# An Antibody Fv on the Helices of GreA

The target is the transcription elongation factor GreA from Corynebacterium, a protein that helps stalled RNA polymerase resume transcription. The binder is an antibody Fv, with a heavy chain (HC) and a light chain (LC). Both the structures and the judgments of binding below come from computation; no experiment stands behind them.

Target sequence: MADNQTTWLTQESFDRLNDELNALKANRPALAAEINERREEGDLKENGGYHAAREQQGQEEARIAYLEELLDSATIGEAPQESGVALVGSVVHIYYDGDEDDKETFLIGTRGLESSNPDLETYSTDAPLGAALVGAKEGETREYKSPTGDTISVTLVKAEPYDPDRDVPRAEQ

Starting binder, HC then LC: VH: QVQLVQSGAEVRKPGASVKVSCKASGDTFSDFIYSWVRQAPGQGLEWMGGIDPLLEMLNYAQAFQGRVTITANESTSTAYMELSSLRSEDTAIYYCARSDTLFSPFEYWGAGTLVTVSS VL: DIQMTQSPSTLSASIGDRVTITCRASEGIKDQLAWYQQKPGKAPKLLIYKASTLQSGAPSRFSGSGSGTDFTLTISSLQPDDFATYYCQQYKDLPTTFGGGTKLEIK

This is the structural model for those sequences.
């Protein structure tokens, strides 16, 4: 199945990922120069710096390939503008099994969309919980099956737009 | 001394496949990148793809994606290129070339392998 | 893909002339450019890399210059051995790409 046909990104997420792609591509000459510098040190079999640089090039090229595929297939959309309905791109507040003290907050996401906030988990619409909540209005209760086969009910308390200015992760080098 | 020794000339009919070899000597095989570059009669140079034998990393030019297969055998220090579904416009000299990294120039070249596709 | 445009496609010159060949990239490639010499029936031979660094063993009459998108190969005083076809190559991005070539002829 070609999941890249279903990938949704905000303009901000697209721009952030595209900036990462361009930065990785811009680094190609520098990493090549590092590999060559380590090669000139000799004793390549025992040269840990040489092997580390070669491995890093492999990892960066794999990331470039992933980003190129993702960005080429992405559909750009705005985050949901209205609250009250759980959609891809919504931050949802729920509780389980009628217990208002058993609550959780998370972002309904897709492949390539994650929150930068370590306290805000992302659940895909492919997961049973995310799939059960998509389309729900505030106050609705939905049911899904746990991996063990138990029926779990979840009540949507609030659905609000994701705020990428607050939650976009910083690029790490 | 670094050498890249290529297999001999090939003649094929349209629709067939051809596999060309490139045996490297003079250095440790897996320390370098091996690419295939073709040149049609009277034409310029066209990169087809390359392999990093250490990382088993392959890159193909889009024009050849799906028709070209590049492999390497470390124990024999040999890179291979197989081109399938041959057409008359695939008649060319096929060079293997070695670079120090994926983003480095081609310092060493094989002598080339003429592949003729006759209709 | 980064397109490399070489000019002129053919250049006639006499022994002793100063010769200039140009290569233009369709987008910035920093200094990640090489020049190759190819004689009939032979494989290309690396002359210059990183736009301006002379390859070991290449004659000092060859020089390269440029950065970004515009690059030049210069032969300061043309010798009989220099009549060949010259190619530029960008190796900043994949696919790595070559210019269309400049055939340098005697006369």

The site is a helical surface crowded with charge. Lys25, Arg28, Arg39 and Arg54 are positive; Glu55, Glu61 and Glu68 are negative. Between them lie small or greasy patches such as Ala32, Ala33, Pro29 and Ile35. Residues marked HC or LC belong to the binder, and unmarked ones to the target. Numbers run sequentially along each chain. Each variant is compared with the baseline, the best design so far.

## CDR-L3 beside Lys25 and Arg28

The first edit is LC K92Q. Binding is predicted to be better than that of the starting design. LC Lys92 makes only slight contact with Lys25, Arg28 and Pro29. LC Gln92 hydrogen-bonds through its side chain to the backbone of Lys25 and through its own backbone to Arg28, and it rests against Pro29. LC Asp93 now forms salt bridges with both Lys25 and Arg28, despite lying near Glu68. A likely reason is that a neutral, polar side chain avoids placing a third positive charge here. LC Gln92 joins the baseline.

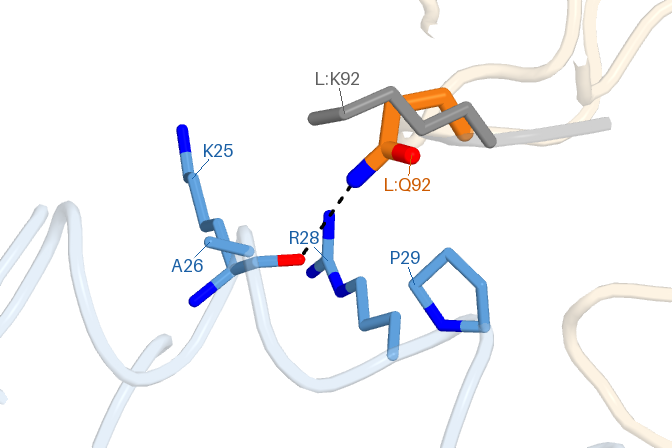
Close-up of LC K92Q, with the old side chain in gray, the new one in orange and target residues Lys25, Ala26, Arg28 and Pro29 in blue. Only one of the repeated predictions is pictured each time, with dashes for its possible hydrogen bonds; the text goes by what most predictions agree on, which may be fewer bonds.

## CDR-H1 and CDR-H3

The next variant carries HC F32Y. Predicted affinity stays about the same, so the baseline stands. HC Phe32 lies against Arg39, and HC Tyr32 does likewise. The aromatic ring is kept, which probably matters more than the added hydroxyl.

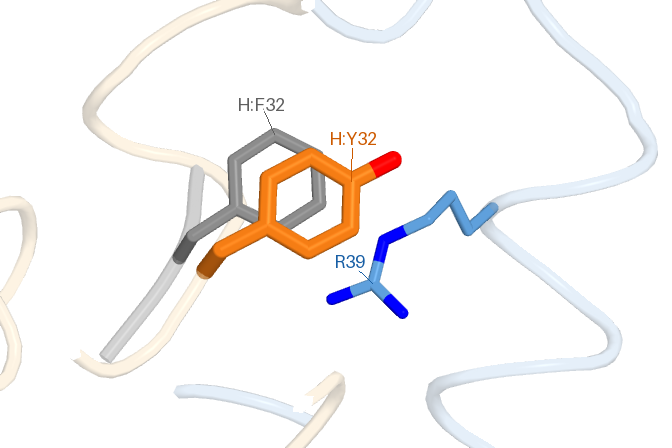
Close-up of HC F32Y beside target residue Arg39.

Now two edits together, HC S30D+F103G. This variant may well bind the target far less tightly than the baseline, by the model's estimate, and is dropped. HC Asp30 keeps the backbone hydrogen bond to Arg54 that HC Ser30 makes. HC Phe103 covers Arg28 and Glu61, whereas HC Gly103 only grazes Ala32 and Gln57. Losing the large ring is a plausible cause, though the pair does not isolate it.

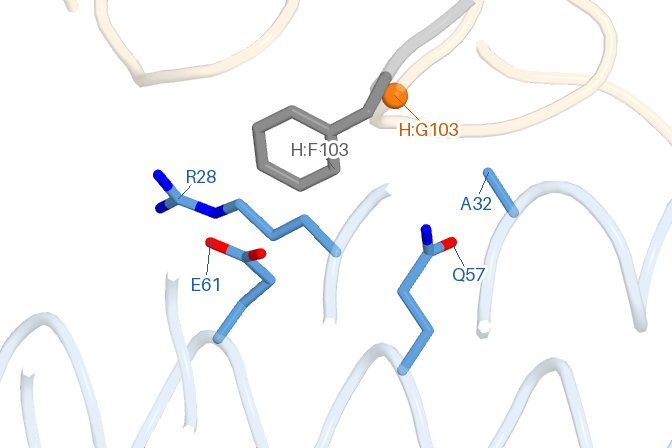
Close-up of HC F103G near target residues Arg28, Ala32, Gln57 and Glu61.

## CDR-H2 and the Arg54 surface

Here the edits are HC L54F+F103K. Binding is predicted to be far worse than the baseline's, and neither edit is kept. In the baseline, HC Leu54 sits on Arg54, and HC Phe103 on Arg28 and Glu61. The model cannot place the variant reliably, so its new contacts are unknown. HC Lys103 would bring positive charge toward Arg28, a possible cost, but Glu61 is also near, and the two edits cannot be separated.

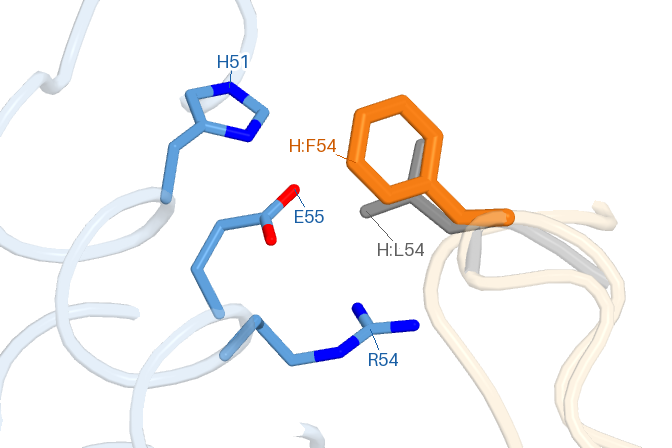
Close-up of HC L54F, laid onto the earlier design's pose, with target residues His51, Arg54 and Glu55.

HC L54I is tested by itself. Predicted affinity goes down, and HC Leu54 stays. HC Ile54 still leans on Arg54, but LC Gln92 loses its contact with Pro29. The two side chains are equally greasy and similar in size, so the contacts do not really explain the drop.

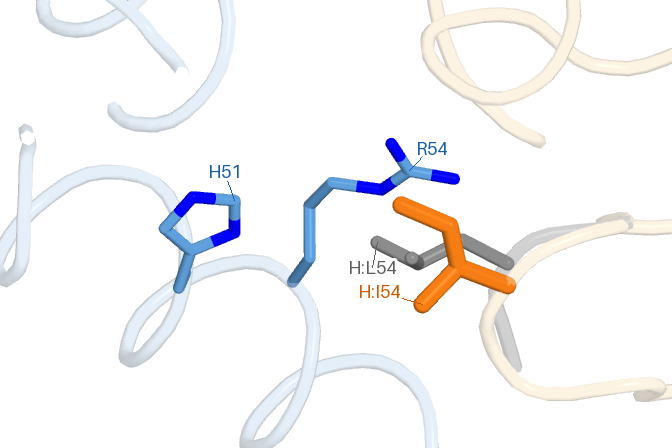
Close-up of HC L54I with target residues His51 and Arg54.

## The CDR-H3 tip and CDR-L3

The next pair is HC T101V+S104Y. This variant may well bind the target more tightly than the baseline, according to the prediction, and both edits are carried forward. HC Thr101 touches Ala32 and Ile35; HC Val101 reaches Asn36 as well. HC Ser104 barely meets Asn36, while HC Tyr104 covers Ala32 and Asn36. HC Leu102 also gains packing and a backbone hydrogen bond at Gln57. Greater greasy and aromatic coverage probably helps, but the edits share the credit.

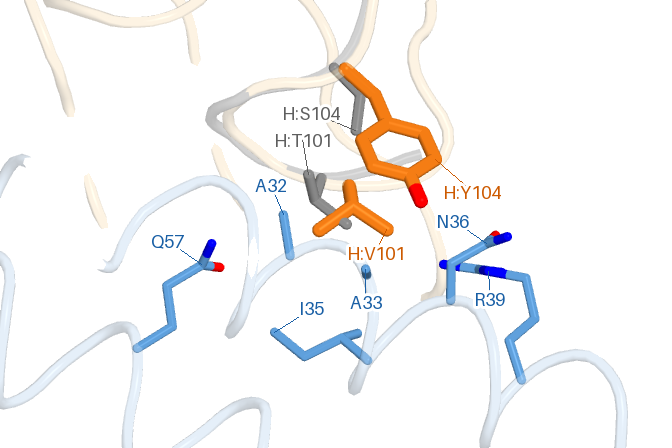
Close-up of HC T101V+S104Y with target residues Ala32, Ala33, Ile35, Asn36, Arg39 and Gln57.

LC Q92L+D93Y changes two neighbors. Binding is predicted to be worse than the baseline's, and both edits are dropped. LC Leu92 still touches Pro29 but loses the side-chain hydrogen bond to the backbone of Lys25. LC Tyr93 finds no stable contact, where LC Asp93 had salt bridges with Lys25 and Arg28. Removing a negative charge beside two positive ones likely hurts, although the share owed to each edit is unknown.

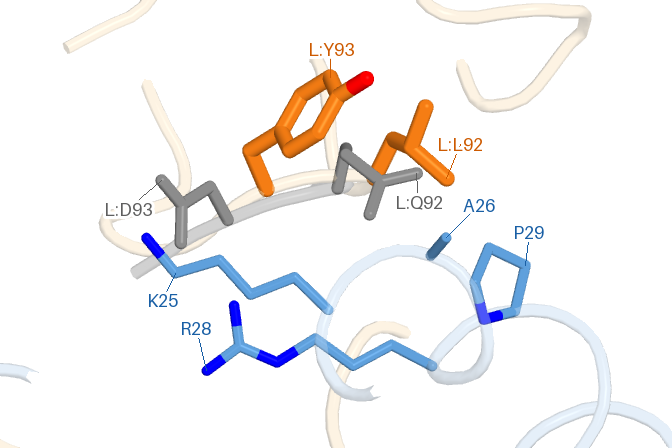
Close-up of LC Q92L+D93Y with target residues Lys25, Ala26, Arg28 and Pro29.

HC D52Y+Y104G pairs CDR-H2 with CDR-H3. Predicted affinity drops sharply, and the baseline is unchanged. HC Asp52 forms a salt bridge with Arg54, and HC Tyr104 covers Ala32 and Asn36. The variant's own pose is too uncertain to read. Still, tyrosine cannot replace the lost charge, nor glycine the lost ring; either could contribute.

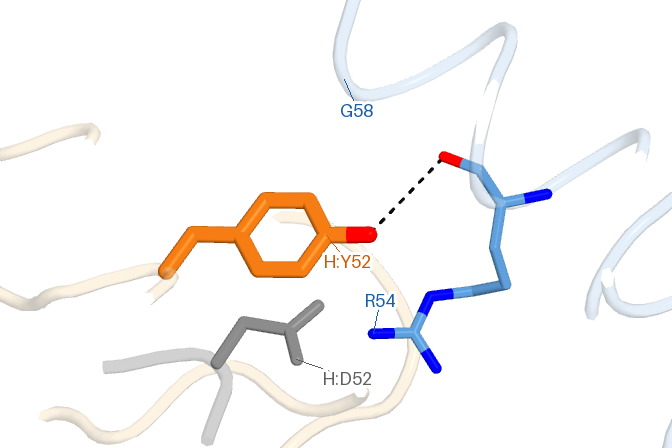
Close-up of HC D52Y with target residues Arg54 and Gly58.

HC F103Y is a single edit that adds one hydroxyl. Taken alone, it may well bind the target far less tightly than the baseline, the computation suggests, so HC Phe103 remains. HC Tyr103 keeps its packing on Arg28 and Glu61 and even gains hydrogen bonds to both. Elsewhere, HC Leu102 loses its bond to Gln57, LC Lys30 its bond to the backbone of Ala26, and LC Gln92 its bond to the backbone of Lys25. Perhaps the added polar group disturbs its surroundings; the local contacts alone do not explain so large a fall.

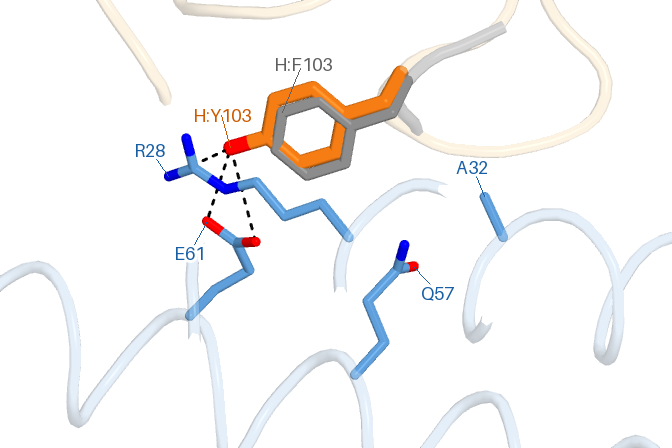
Close-up of HC F103Y with target residues Arg28, Ala32, Gln57 and Glu61.

## CDR-H1 and CDR-L1

HC F32Y returns, now on the updated baseline. Binding is predicted to be about on par, and HC Phe32 stays. Both rings again rest on Arg39, consistent with aromaticity being the useful feature.

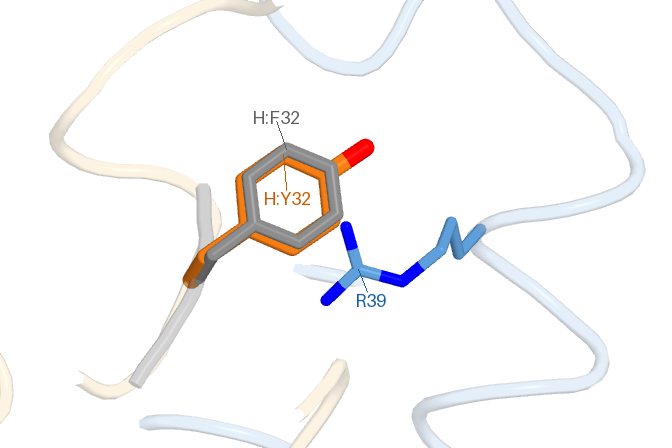
Close-up of HC F32Y with target residue Arg39 on the updated baseline.

HC I33Y+LC K30I edits both chains. Predicted affinity goes up, and both edits join the baseline. LC Lys30 hydrogen-bonds to the backbone of Ala26; LC Ile30 gives that up and packs against Pro29, a plausible match of greasy surfaces. HC Ile33 only grazes Arg54, and HC Tyr33 has no lasting contact. Meanwhile HC Asp31 gains a salt bridge with Arg54. The pair leaves each edit's contribution open.

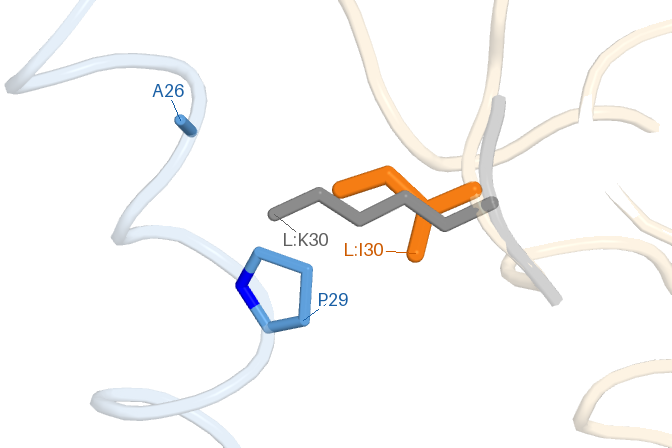
Close-up of LC K30I with target residues Ala26 and Pro29.

## CDR-H3, CDR-L3 and CDR-H2 revisited

HC Y104F removes one hydroxyl. Taken alone, it may well bind the target about as tightly as the baseline, in the model's view, and it is not adopted. Either ring covers Ala32, Ala33 and Asn36, so the hydroxyl seems dispensable.

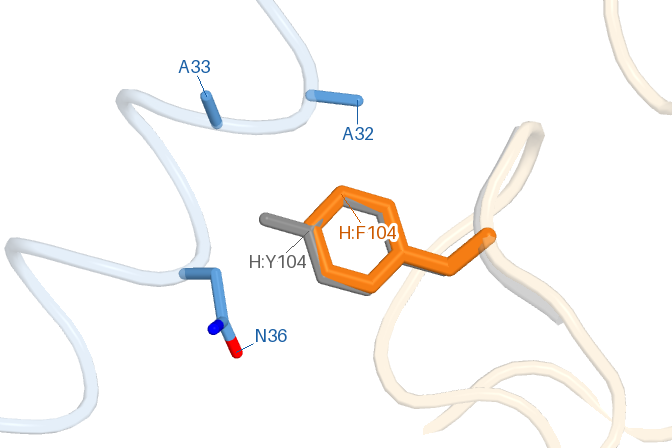
Close-up of HC Y104F with target residues Ala32, Ala33 and Asn36.

HC Y104S+LC Q92E follows. Binding is predicted to be worse than the baseline's, and neither edit is kept. HC Ser104 loses stable contact with the target, and LC Glu92 only brushes Lys25 and Arg28, without the hydrogen bonds of LC Gln92. The small serine cannot cover what the ring covers, a probable part of the loss. The negative charge of LC Glu92 brings no visible salt bridge.

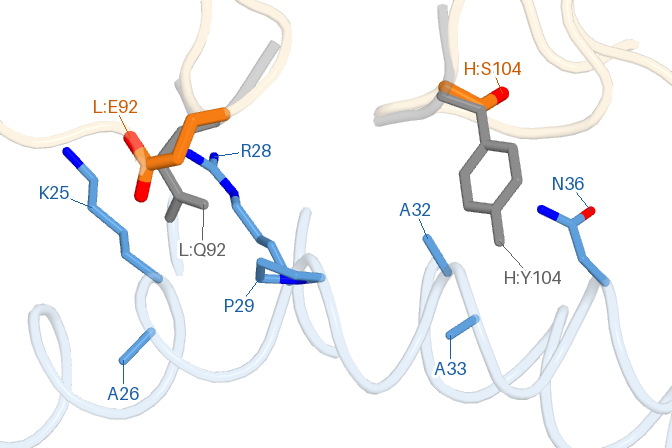
Close-up of HC Y104S+LC Q92E with target residues Lys25, Ala26, Arg28, Pro29, Ala32, Ala33 and Asn36.

HC L54I+LC D93Y combines two positions seen before. Predicted affinity goes down, and the baseline holds. HC Ile54 makes only slight contact with Arg54. LC Tyr93 packs on Lys25, but the salt bridges of LC Asp93 to Lys25 and Arg28 vanish. That lost charge pairing probably outweighs relief from nearby Glu68, though HC Ile54 may also contribute.

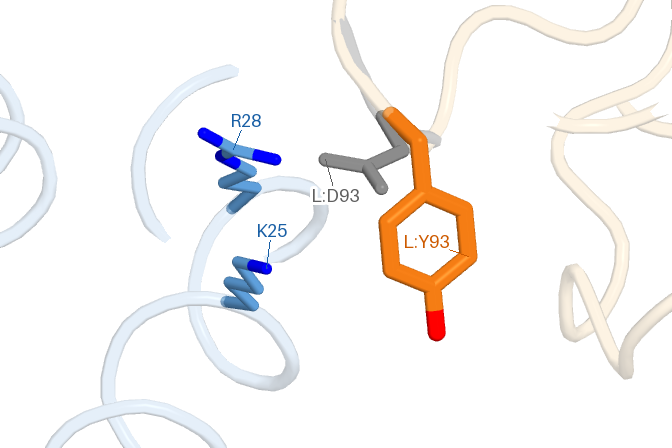
Close-up of LC D93Y with target residues Lys25 and Arg28.

HC L54Y+Y104F comes next. This variant may well bind the target about as tightly as the baseline, as modelled, and is not carried forward. HC Tyr54 stays on Arg54 and adds a hydrogen bond to Glu55, which HC Leu55 now also touches. HC Phe104 keeps the contacts of HC Tyr104. The extra contacts bring no clear predicted gain, and nothing in the modelled interface shows why.

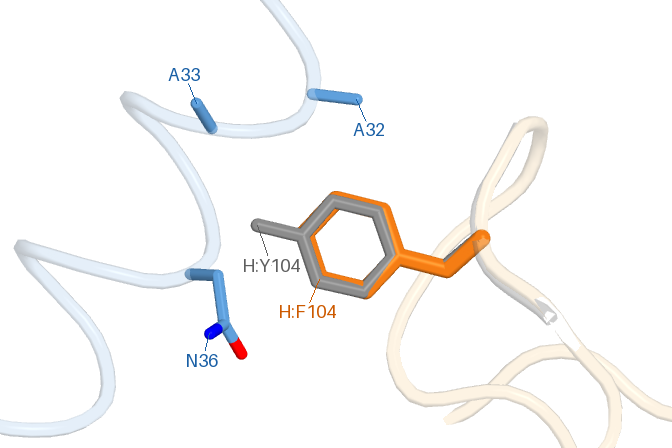
Close-up of HC Y104F with target residues Ala32, Ala33 and Asn36 in the paired variant.

HC D31K+F32W alters adjacent CDR-H1 residues. Binding is predicted to be worse than the baseline's, and both edits are dropped. HC Asp31 has a salt bridge with Arg54 and backbone hydrogen bonds to Arg39 and Tyr50. HC Lys31 keeps only the bond to Arg39, while HC Trp32 still packs there. Reversing the charge beside arginines is a likely cost, but HC Trp32 is not tested separately.

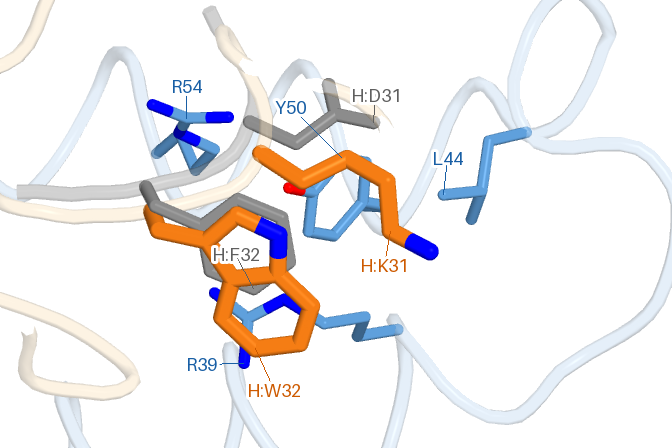
Close-up of HC D31K+F32W with target residues Arg39, Leu44, Tyr50 and Arg54.

## The final design

The best design is therefore the baseline carrying LC K92Q, HC T101V+S104Y and HC I33Y+LC K30I. It is predicted to bind far better than the starting design, with a confidently modelled interface.

Final binder, HC then LC: VH: QVQLVQSGAEVRKPGASVKVSCKASGDTFSDFYYSWVRQAPGQGLEWMGGIDPLLEMLNYAQAFQGRVTITANESTSTAYMELSSLRSEDTAIYYCARSDVLFYPFEYWGAGTLVTVSS VL: DIQMTQSPSTLSASIGDRVTITCRASEGIIDQLAWYQQKPGKAPKLLIYKASTLQSGAPSRFSGSGSGTDFTLTISSLQPDDFATYYCQQYQDLPTTFGGGTKLEIK

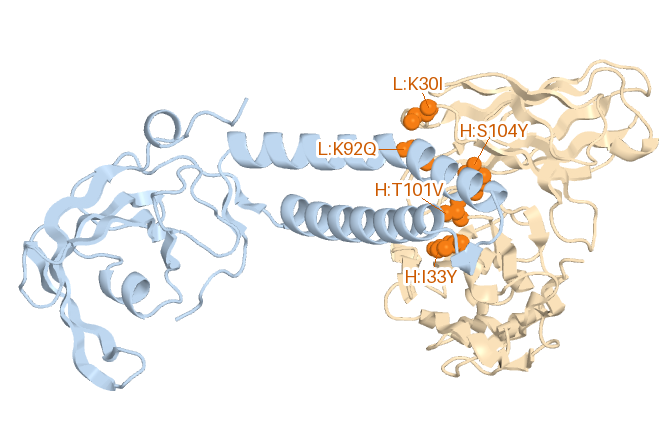
The whole final complex, with the target in pale blue, the binder in pale orange and the side chains that differ from the start as orange spheres.

## What this target wants from a binder

The predictions favor negative charge facing the target's arginines and lysine: HC Asp31 and HC Asp52 toward Arg54, and LC Asp93 toward Lys25 and Arg28. Every replacement tried at these positions lost ground, though always alongside another edit. At LC 92, neutral, polar glutamine is favored over lysine; leucine and glutamate appear only in weaker pairs.

In CDR-H3, HC 103 calls for phenylalanine. Even tyrosine alone is predicted to be much worse, and glycine and lysine occur in pairs that also fare far worse. HC 104 wants an aromatic ring, tyrosine or phenylalanine, over Ala32, Ala33 and Asn36; glycine and serine fall in losing pairs. HC Val101 suits the greasy patch at Ala32 and Ile35, but its gain is shared with HC Tyr104.

HC 32 accepts phenylalanine or tyrosine against Arg39, with tryptophan unresolved. At HC 54, leucine is favored over isoleucine, while tyrosine appears tolerated alongside HC Phe104. LC Ile30 against Pro29 is promising, but its benefit is not separated from that of HC Tyr33.

What to avoid, on these predictions, is positive charge facing the arginines, loss of the rings in CDR-H3, and the assumption that an added hydrogen bond must improve binding.